Student: What chemical problem does this site pose? The target is a tyrosine specific protein phosphatases domain-containing protein from Acidobacteriota, and the design is a 75-residue minibinder.

Target: MTNVFWINGDRAPHLAIVMRPPGEDRLPDAMRRMRANGIETVISMLPPHEAEWLGLASEQSAAERVGMGYLNFPIVDTQVPENLGAFRAFVADVARRLGEGEHIGVHCRGCIGRATILAACTLVHLGWGAEDALEAIENARGEEVPDTPEQAEWIRNFKP

Starting binder: NNLSGSERRELEARKAKKLFLIRKKLAQYQAGPAGSPMGEKLQYLLGIPDPVEWEAFRAKQIAWLQAEIAEVEAQ

Predicted structure:
Amino acid sequence: MTNVFWINGDRAPHLAIVMRPPGEDRLPDAMRRMRANGIETVISMLPPHEAEWLGLASEQSAAERVGMGYLNFPIVDTQVPENLGAFRAFVADVARRLGEGEHIGVHCRGCIGRATILAACTLVHLGWGAEDALEAIENARGEEVPDTPEQAEWIRNFKP
Amino acid sequence: NNLSGSERRELEARKAKKLFLIRKKLAQYQAGPAGSPMGEKLQYLLGIPDPVEWEAFRAKQIAWLQAEIAEVEAQ
């Protein structure tokens, strides 16, 4: 089963959608595999209570133990960022890291909706049209993205 | 200016790929009423465990995806 979906394009940054790692006992091995696949920083879009419920309370320490960075920007499932200013700042930081050559993977719960919001808006920040970003993510993921029309419209309206 | 033959074939291929993905997602929701195996999988992935809330969400998703198909086919 493929766990890392690099967003394609000769000029695409080193950005991937990654499948949500398994929690608990299987988490350390999943982090090792993610690192071995070239991910240098993993981003979780999960709120803390959802991460805990999914067995990912230790995700940050597990990532750090294998030499990966860890970032978190919580978005409630099926929804969109509530604080636009904080989201813009987060997107700008991710885009800066990508411009410096960092390999970044983004996950949420199902890795179709919330992860797509971050990935698509980061590409838009880097100069892509929103529809081209969504198409590239769909091609990488092999699935229609994101999860809801509200998320899709939010992405299309995002101004960096 | 008009699209070349190769440009037109590429556009139709991208359209076909998009329709395939939309129809795949639509089929998942159609097969996923509360209580079904697909429904349980989707409810888990989307964090909507309540069956009444799930059916309302599912109906909305089906309608949206059907409208998306119509829009893509009209292009």
């Amino acid at each position: 089963m493929t766990n890392v979906f690099w967003i394609n394009g000769d000029r695409a940054p080193h950005l991937a959608i990654v499948m949500r790692p398994p929690g608990e006992d299987r988490l350390p091995d999943a982090m090792r595999r993610m690192r071995a696949n070239g991910i240098e920083t993993v981003i979780s879009m999960l709120p803390p209570h959802e991460a805990e419920w999914l067995g990912l309370a230790s995700e940050q320490s597990a990532a750090e133990r294998v030499g990966m960075g860890y970032l978190n920007f919580p978005i409630v499932d099926t929804q969109v960022p509530e604080n636009l200013g904080a989201f813009r700042a987060f997107v700008a930081d991710v885009a800066r890291r990508l411009g410096e050559g960092e390999h970044i993977g983004v996950h949420c719960r199902g890795c179709i909706g919330r992860a797509t919001i971050l990935a698509a808006c980061t590409l838009v920040h880097l100069g892509w049209g929103a529809e081209d970003a969504l198409e590239a993510i769909e091609n990488a993921r092999g699935e229609e993205v994101p999860d809801t029309p509200e998320q899709a419209e939010w992405i299309r309206n995002f101004k960096p | 200016n008009n699209l070349s033959g190769s440009e037109r074939r590429e556009l139709e291929a991208r359209k076909a790929k998009k329709l395939f993905l939309i129809r795949k997602k639509l089929a998942q929701y159609q097969a996923g009423p509360a209580g079904s195996p697909m429904g349980e999988k989707l409810q888990y992935l989307l964090g909507i465990p309540d069956p009444v809330e799930w059916e309302a969400f599912r109906a909305k998703q089906i309608a949206w995806l059907q409208a998306e198909i119509a829009e893509v086919e009209a292009q």

Tutor: The site is crowded with acidic side chains, next to loops with exposed backbone. A binder has to cover these groups while compensating for the water they lose. All structures and binding effects here are computed estimates, with no experimental test behind them.

Student: The starting binder is the current lead. In round one, will L21Y+G47N let it engage the target more strongly?

Tutor: No, far less strongly, by prediction. Binder L21 in helix 1 rests against target E138, G142, E143 and E144, while the backbone of binder loop residue G47 hydrogen-bonds to target D77. The variant has no reliable pose, so neither swap can be singled out.

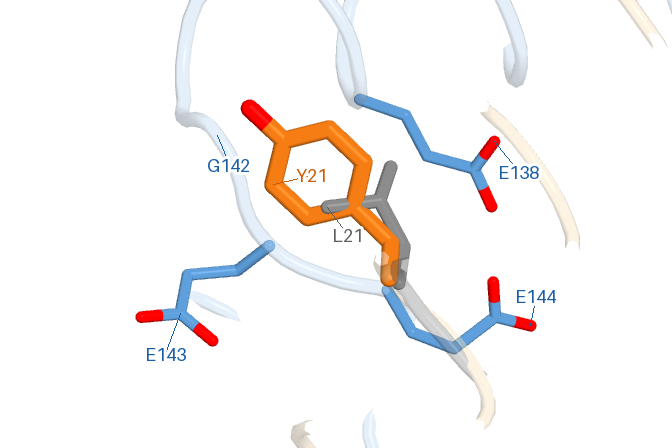
L21Y is overlaid on the earlier pose, with the old side chain gray, the new one orange and target E138, G142, E143 and E144 blue. Throughout, dashed lines are the polar contacts of just the one model drawn; the text goes by what most predictions agree on, which may be fewer bonds.

Student: Does L21I+Q28K leave affinity intact?

Tutor: No, predicted affinity drops sharply. Binder Q28, also in helix 1, has no steady contact to lose. Isoleucine branches closer to the backbone than leucine and may fit position 21 poorly, but the new contacts are uncertain.

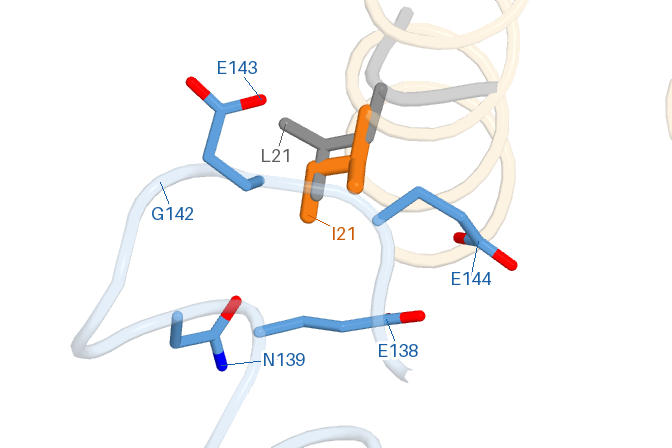
L21I is overlaid on the earlier pose near target E138, N139 and G142 to E144.

Student: Would you keep L21Y+L45M or drop it?

Tutor: Drop it; modelled binding suffers. Tyrosine meets the same four target residues as leucine, and binder position 45 in helix 2 still only grazes target D77, R109 and G110. Neighbouring binder L46 loses its packing against target T78, which may contribute.

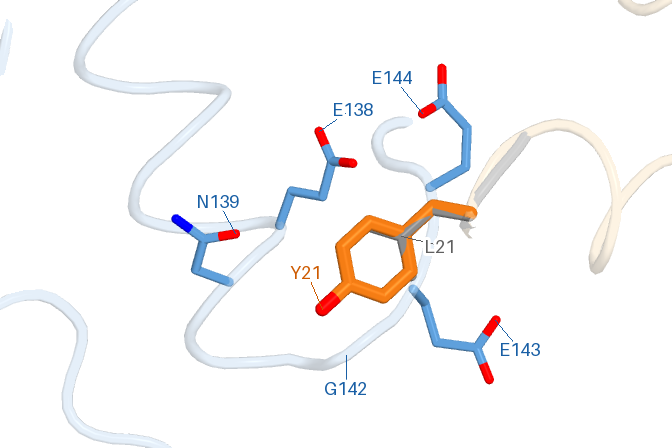
L21Y is shown with target E138, N139 and G142 to E144.

Student: How would you tag R14H+K18M: better, worse or tie?

Tutor: Worse, by a wide predicted margin. In binder helix 1, R14 forms a salt bridge with target E135, and K18 with target E138 and E144. The variant cannot be placed reliably, but removing two positive charges plausibly costs attraction to this acidic patch.

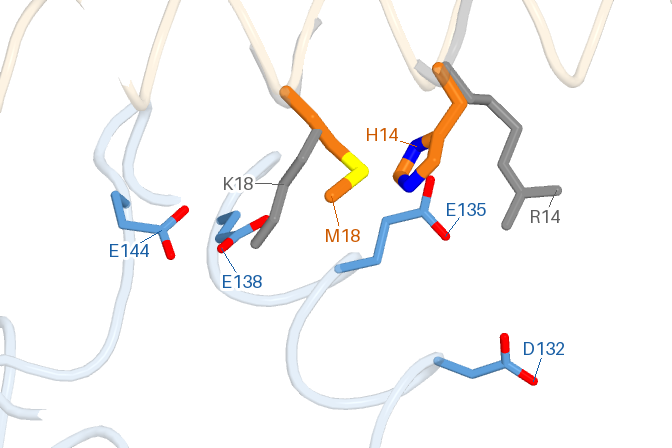
R14H+K18M is overlaid on the earlier pose near target D132, E135, E138 and E144.

Student: Consider L45F+L46M. Does it raise, lower or preserve binding?

Tutor: It lowers predicted binding greatly. Binder L46 sits against target T78 and D147. A flexible methionine with a bulky ring next door may disturb that fit, though no dependable pose shows how.

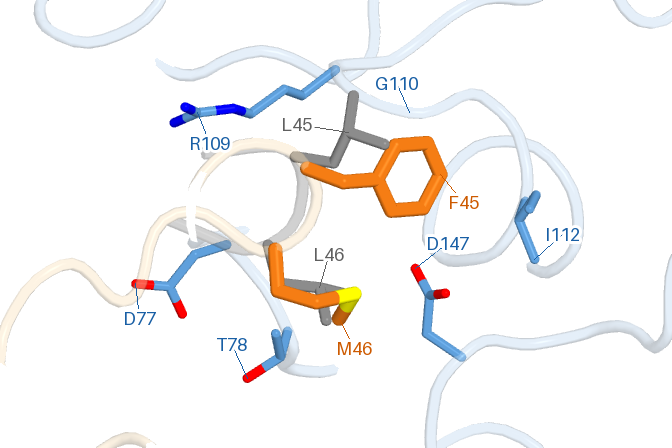
L45F+L46M is shown with target D77, T78, R109, G110, I112 and D147.

Student: Will K18H+Y44Q give stronger engagement?

Tutor: No, it is expected to be much weaker. Binder Y44 in helix 2 bonds to target R109 through its backbone, which glutamine could also do. Mostly neutral histidine is unlikely to sustain binder K18's salt bridges, but the variant's placement is unresolved.

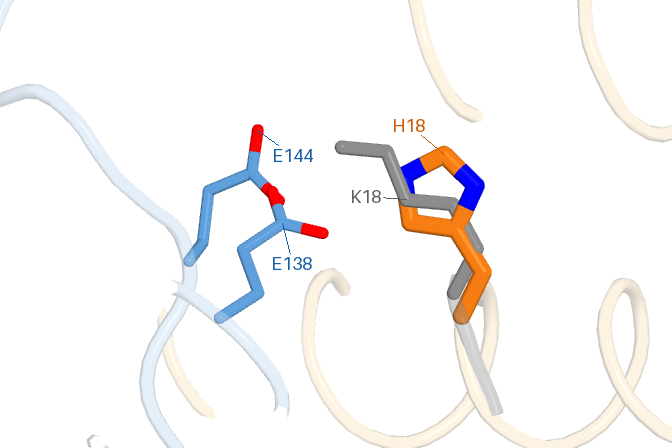
K18H is overlaid on the earlier pose near target E138 and E144.

Student: Is affinity intact with L45N+W64F?

Tutor: No, computed affinity falls steeply. Binder W64 in helix 3 lies across target D147, T148 and P149. A smaller ring may cover less of that stretch, although there is no trustworthy pose and L45N could also matter.

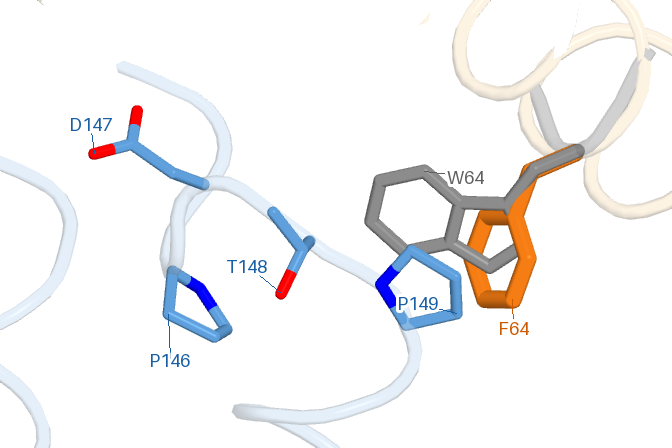
W64F is overlaid on the earlier pose near target P146 to P149.

Student: Keep or drop K25R+W64H?

Tutor: Drop it; predicted binding suffers badly. Binder K25 in helix 1 leans on target E144 and hydrogen-bonds to its backbone. Arginine keeps the charge but changes the geometry, while histidine shrinks the ring at binder position 64. With no reliable pose, either could be responsible.

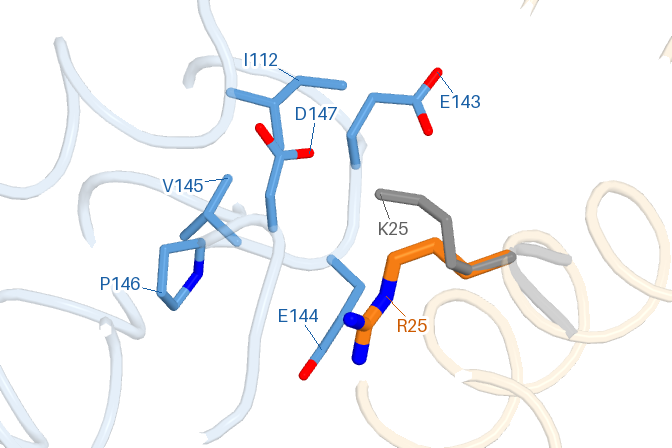
K25R is overlaid on the earlier pose near target I112 and E143 to D147.

Student: Is K17S+Q61N better, worse or a tie?

Tutor: Far worse in the predictions. Binder K17 in helix 1 hydrogen-bonds to target N139, and binder Q61 in helix 3 to the backbone of target D147. Both replacements merely brush the target, probably because they are too short. Binder L46 and W64 also lose packing against target T78 and D147, respectively.

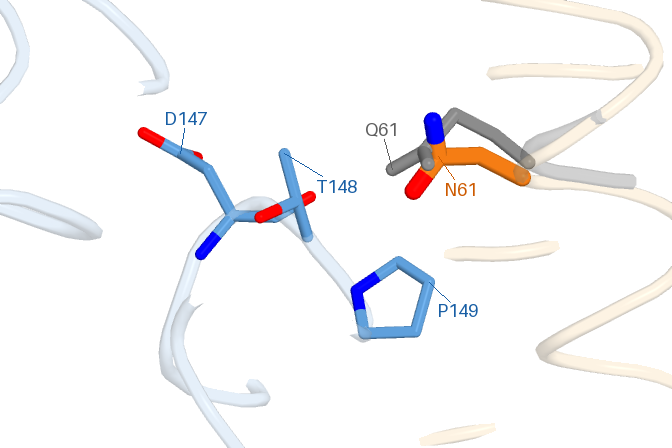
Q61N is shown with target D147, T148 and P149.

Student: Does L45I+F57M raise, lower or preserve binding?

Tutor: It lowers modelled binding a great deal. Binder F57 in helix 3 presses against target T78 and T148. Methionine lacks that flat, rigid face, which is a possible cause, but its contacts cannot be assigned.

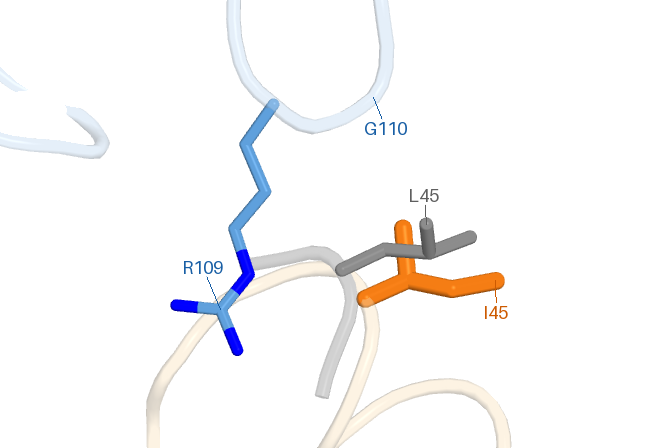
L45I is shown with target R109 and G110.

Student: Will I22H+Q61K let the binder engage more strongly?

Tutor: Yes, more strongly by prediction, and this becomes the current lead. In binder helix 1, I22 only skims target E144, whereas H22 packs against it and hydrogen-bonds to target E138. Binder K61 keeps the bond to target D147's backbone, adds one to target P146's backbone and forms a salt bridge with target E144. Lysine's long reach and charged tip seem suited to this cluster of oxygens, though the swaps share the credit.

Elsewhere, binder L65 now meets target E144, and binder E68 pairs with target R156. In exchange, binder K17 loses its hydrogen bond and K18 both its original salt bridges.

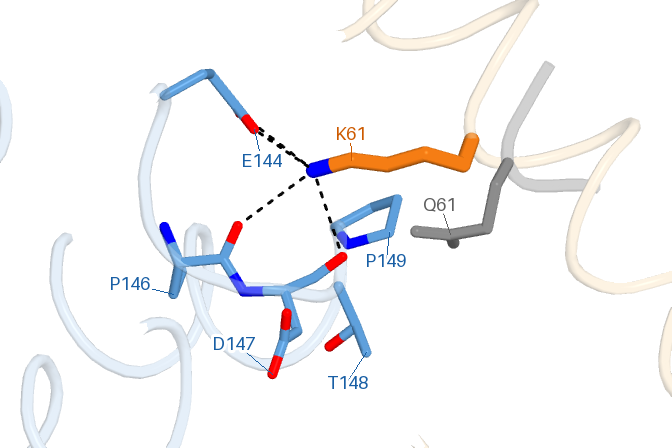
Q61K is shown with target E144 and P146 to P149.

Student: Does Q28I+K61E leave that lead's affinity intact?

Tutor: No, predicted affinity drops heavily. Binder Q28 has only a glancing contact with target E143, but K61E puts a negative charge where lysine pairs with target E144. Repulsion is a reasonable inference, without a firm pose to confirm it.

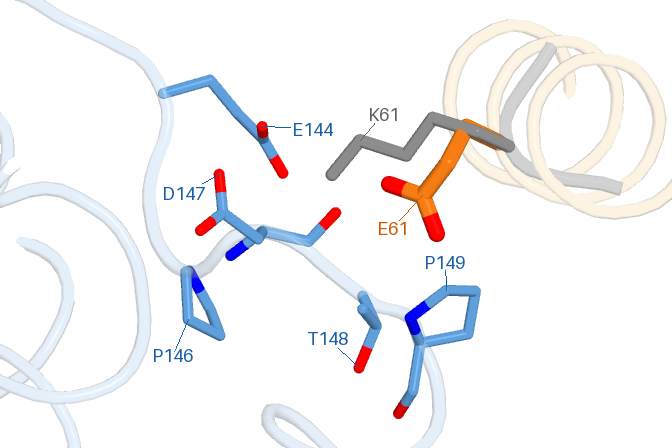
K61E is overlaid on the earlier pose near target E144 and P146 to P149.

Student: Would you keep Y44L+L45Q or drop it?

Tutor: Keep it; predicted binding improves, so both swaps join the current lead. Binder position 44 retains its backbone hydrogen bond to target R109, and position 45 goes from a light touch to making one too. Binder L46 loses its packing against target T78. Since these bonds use the binder's backbone, the side chains may help indirectly, by changing how helix 2 sits.

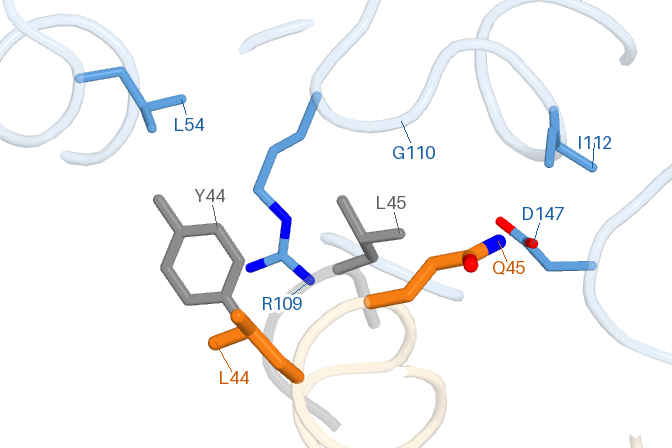
Y44L+L45Q is shown with target L54, R109, G110, I112 and D147.

Student: Which tag fits L46I+F57K: better, worse or tie?

Tutor: Worse, and the computed gap is large. Binder position 46 trades packing against target D147 for a backbone-to-backbone bond with target G110. Binder position 57 trades packing against target T148 for a salt bridge with target D147. The new polar contacts apparently fail to repay the lost packing.

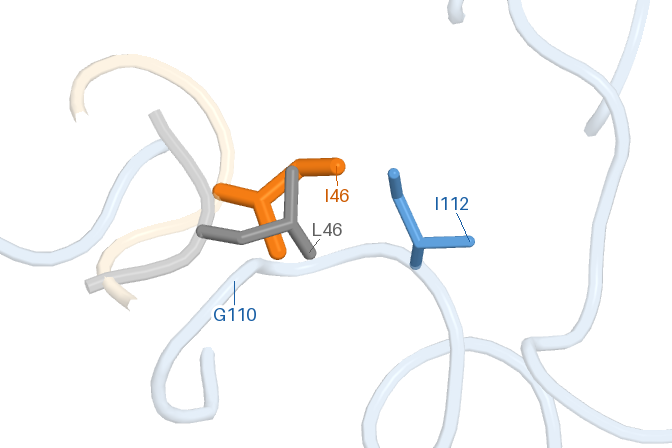
L46I is shown with target G110 and I112, with the old binder overlaid on the new pose.

Student: Consider R14D+L46V. Is binding raised, lowered or preserved?

Tutor: Greatly lowered, by prediction. Binder R14 now pairs with target D132 and E135, which would tend to repel aspartate. Valine may also fall short of target D147, though the variant has no dependable pose.

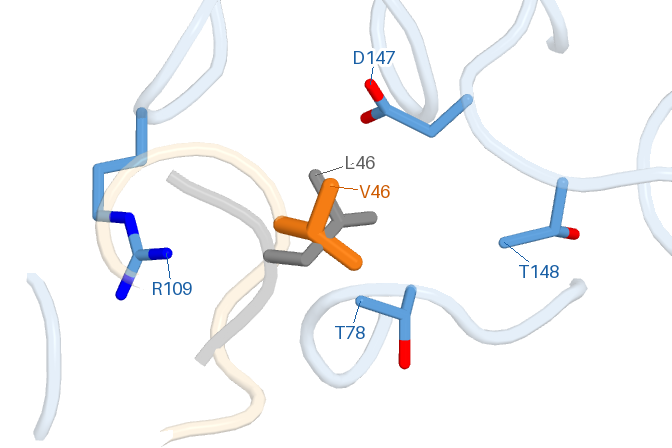
L46V is overlaid on the earlier pose near target T78, R109, D147 and T148.

Student: Will F57G+K61L strengthen engagement?

Tutor: No, modelled engagement is far weaker. Glycine removes the ring lying on target T148 and may loosen binder helix 3, while leucine cannot make binder K61's polar contacts. These are chemical inferences, since the pose is uncertain.

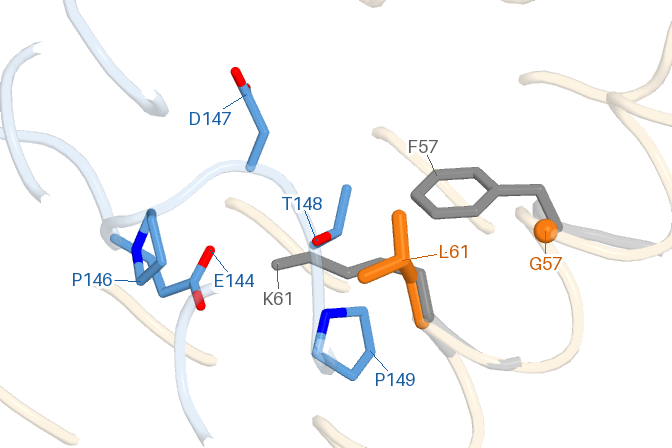
F57G+K61L is overlaid on the earlier pose near target E144 and P146 to P149.

Student: Does F57Y+L65Y leave affinity intact?

Tutor: No, expected affinity drops a long way. Binder F57 and L65, both in helix 3, rest on target T148 and E144, respectively. An added hydroxyl and a bulkier side chain might crowd that face, but no reliable pose settles it.

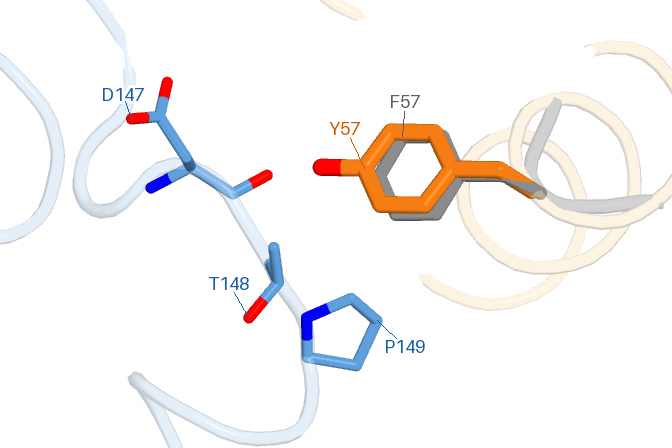
F57Y is overlaid on the earlier pose near target D147, T148 and P149.

Student: Keep H22F+K24R, or drop it?

Tutor: Drop it; predicted binding suffers greatly. Binder F22 packs against target E138 and E144 but lacks histidine's hydrogen bond, and binder K18 loses a salt bridge that the current lead makes with target E131. In helix 1, binder R24 turns a faint contact with target G142 into a bond to its backbone, and binder L21 gains packing against target E143. The losses seem to weigh more.

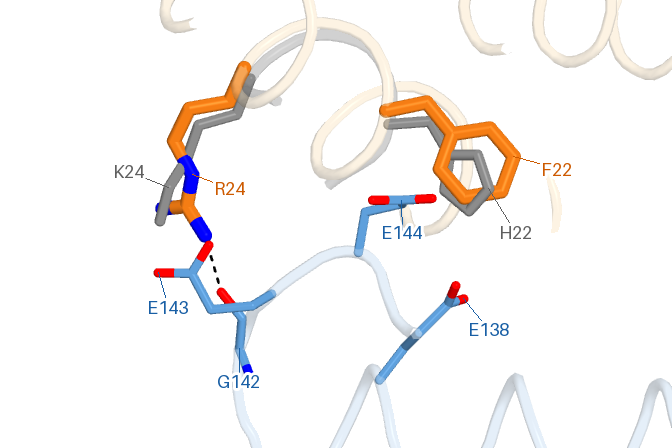
H22F+K24R is shown with target E138 and G142 to E144.

Student: Better, worse or tie for H22I+L46F?

Tutor: Much worse, as modelled. Binder I22 still meets target E144 but cannot hydrogen-bond to target E138. Binder position 46 leaves target D147 for target G110 and I112, with a backbone bond to target R109. The pose shifts: binder K17, K18 and K25 regain some starting contacts, while binder K18, L21 and F57 lose target E131, G142 and T148, respectively. Either swap could drive this.

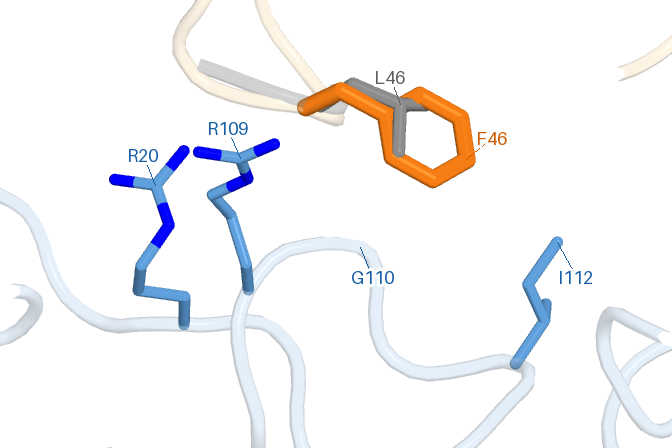
L46F is shown with target R20, R109, G110 and I112, with the old binder overlaid on the new pose.

Student: Which design is best overall?

Tutor: The one carrying I22H+Y44L+L45Q+Q61K. It is predicted to be far better than the start, and its interface is modelled with confidence.

Final binder: NNLSGSERRELEARKAKKLFLHRKKLAQYQAGPAGSPMGEKLQLQLGIPDPVEWEAFRAKKIAWLQAEIAEVEAQ

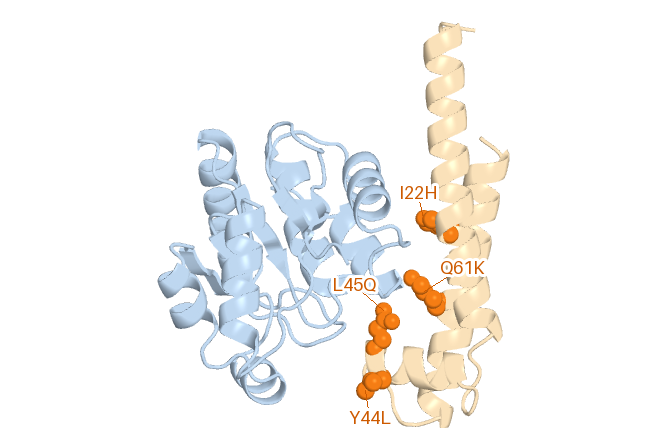
The final complex shows the target in pale blue and the binder in pale orange, with side chains that differ from the start as orange spheres.

Student: So what does this target want from a binder?

Tutor: The predictions favor positive side chains at binder positions 14, 18, 25, 60 and 61, facing the target's acids, and a negative one at 68, facing target R156. They favor hydrogen-bond donors at binder positions 22 and 61, and L44 with Q45, whose backbones meet target R109. Hydrophobic binder residues L21, L46, F57, W64 and L65 supply the packing.

They argue against acids at binder positions 14 and 61, shortening its long polar side chains, and reshaping its packing residues, even when that adds a salt bridge. Every round pairs two swaps, so each single-position preference remains an inference.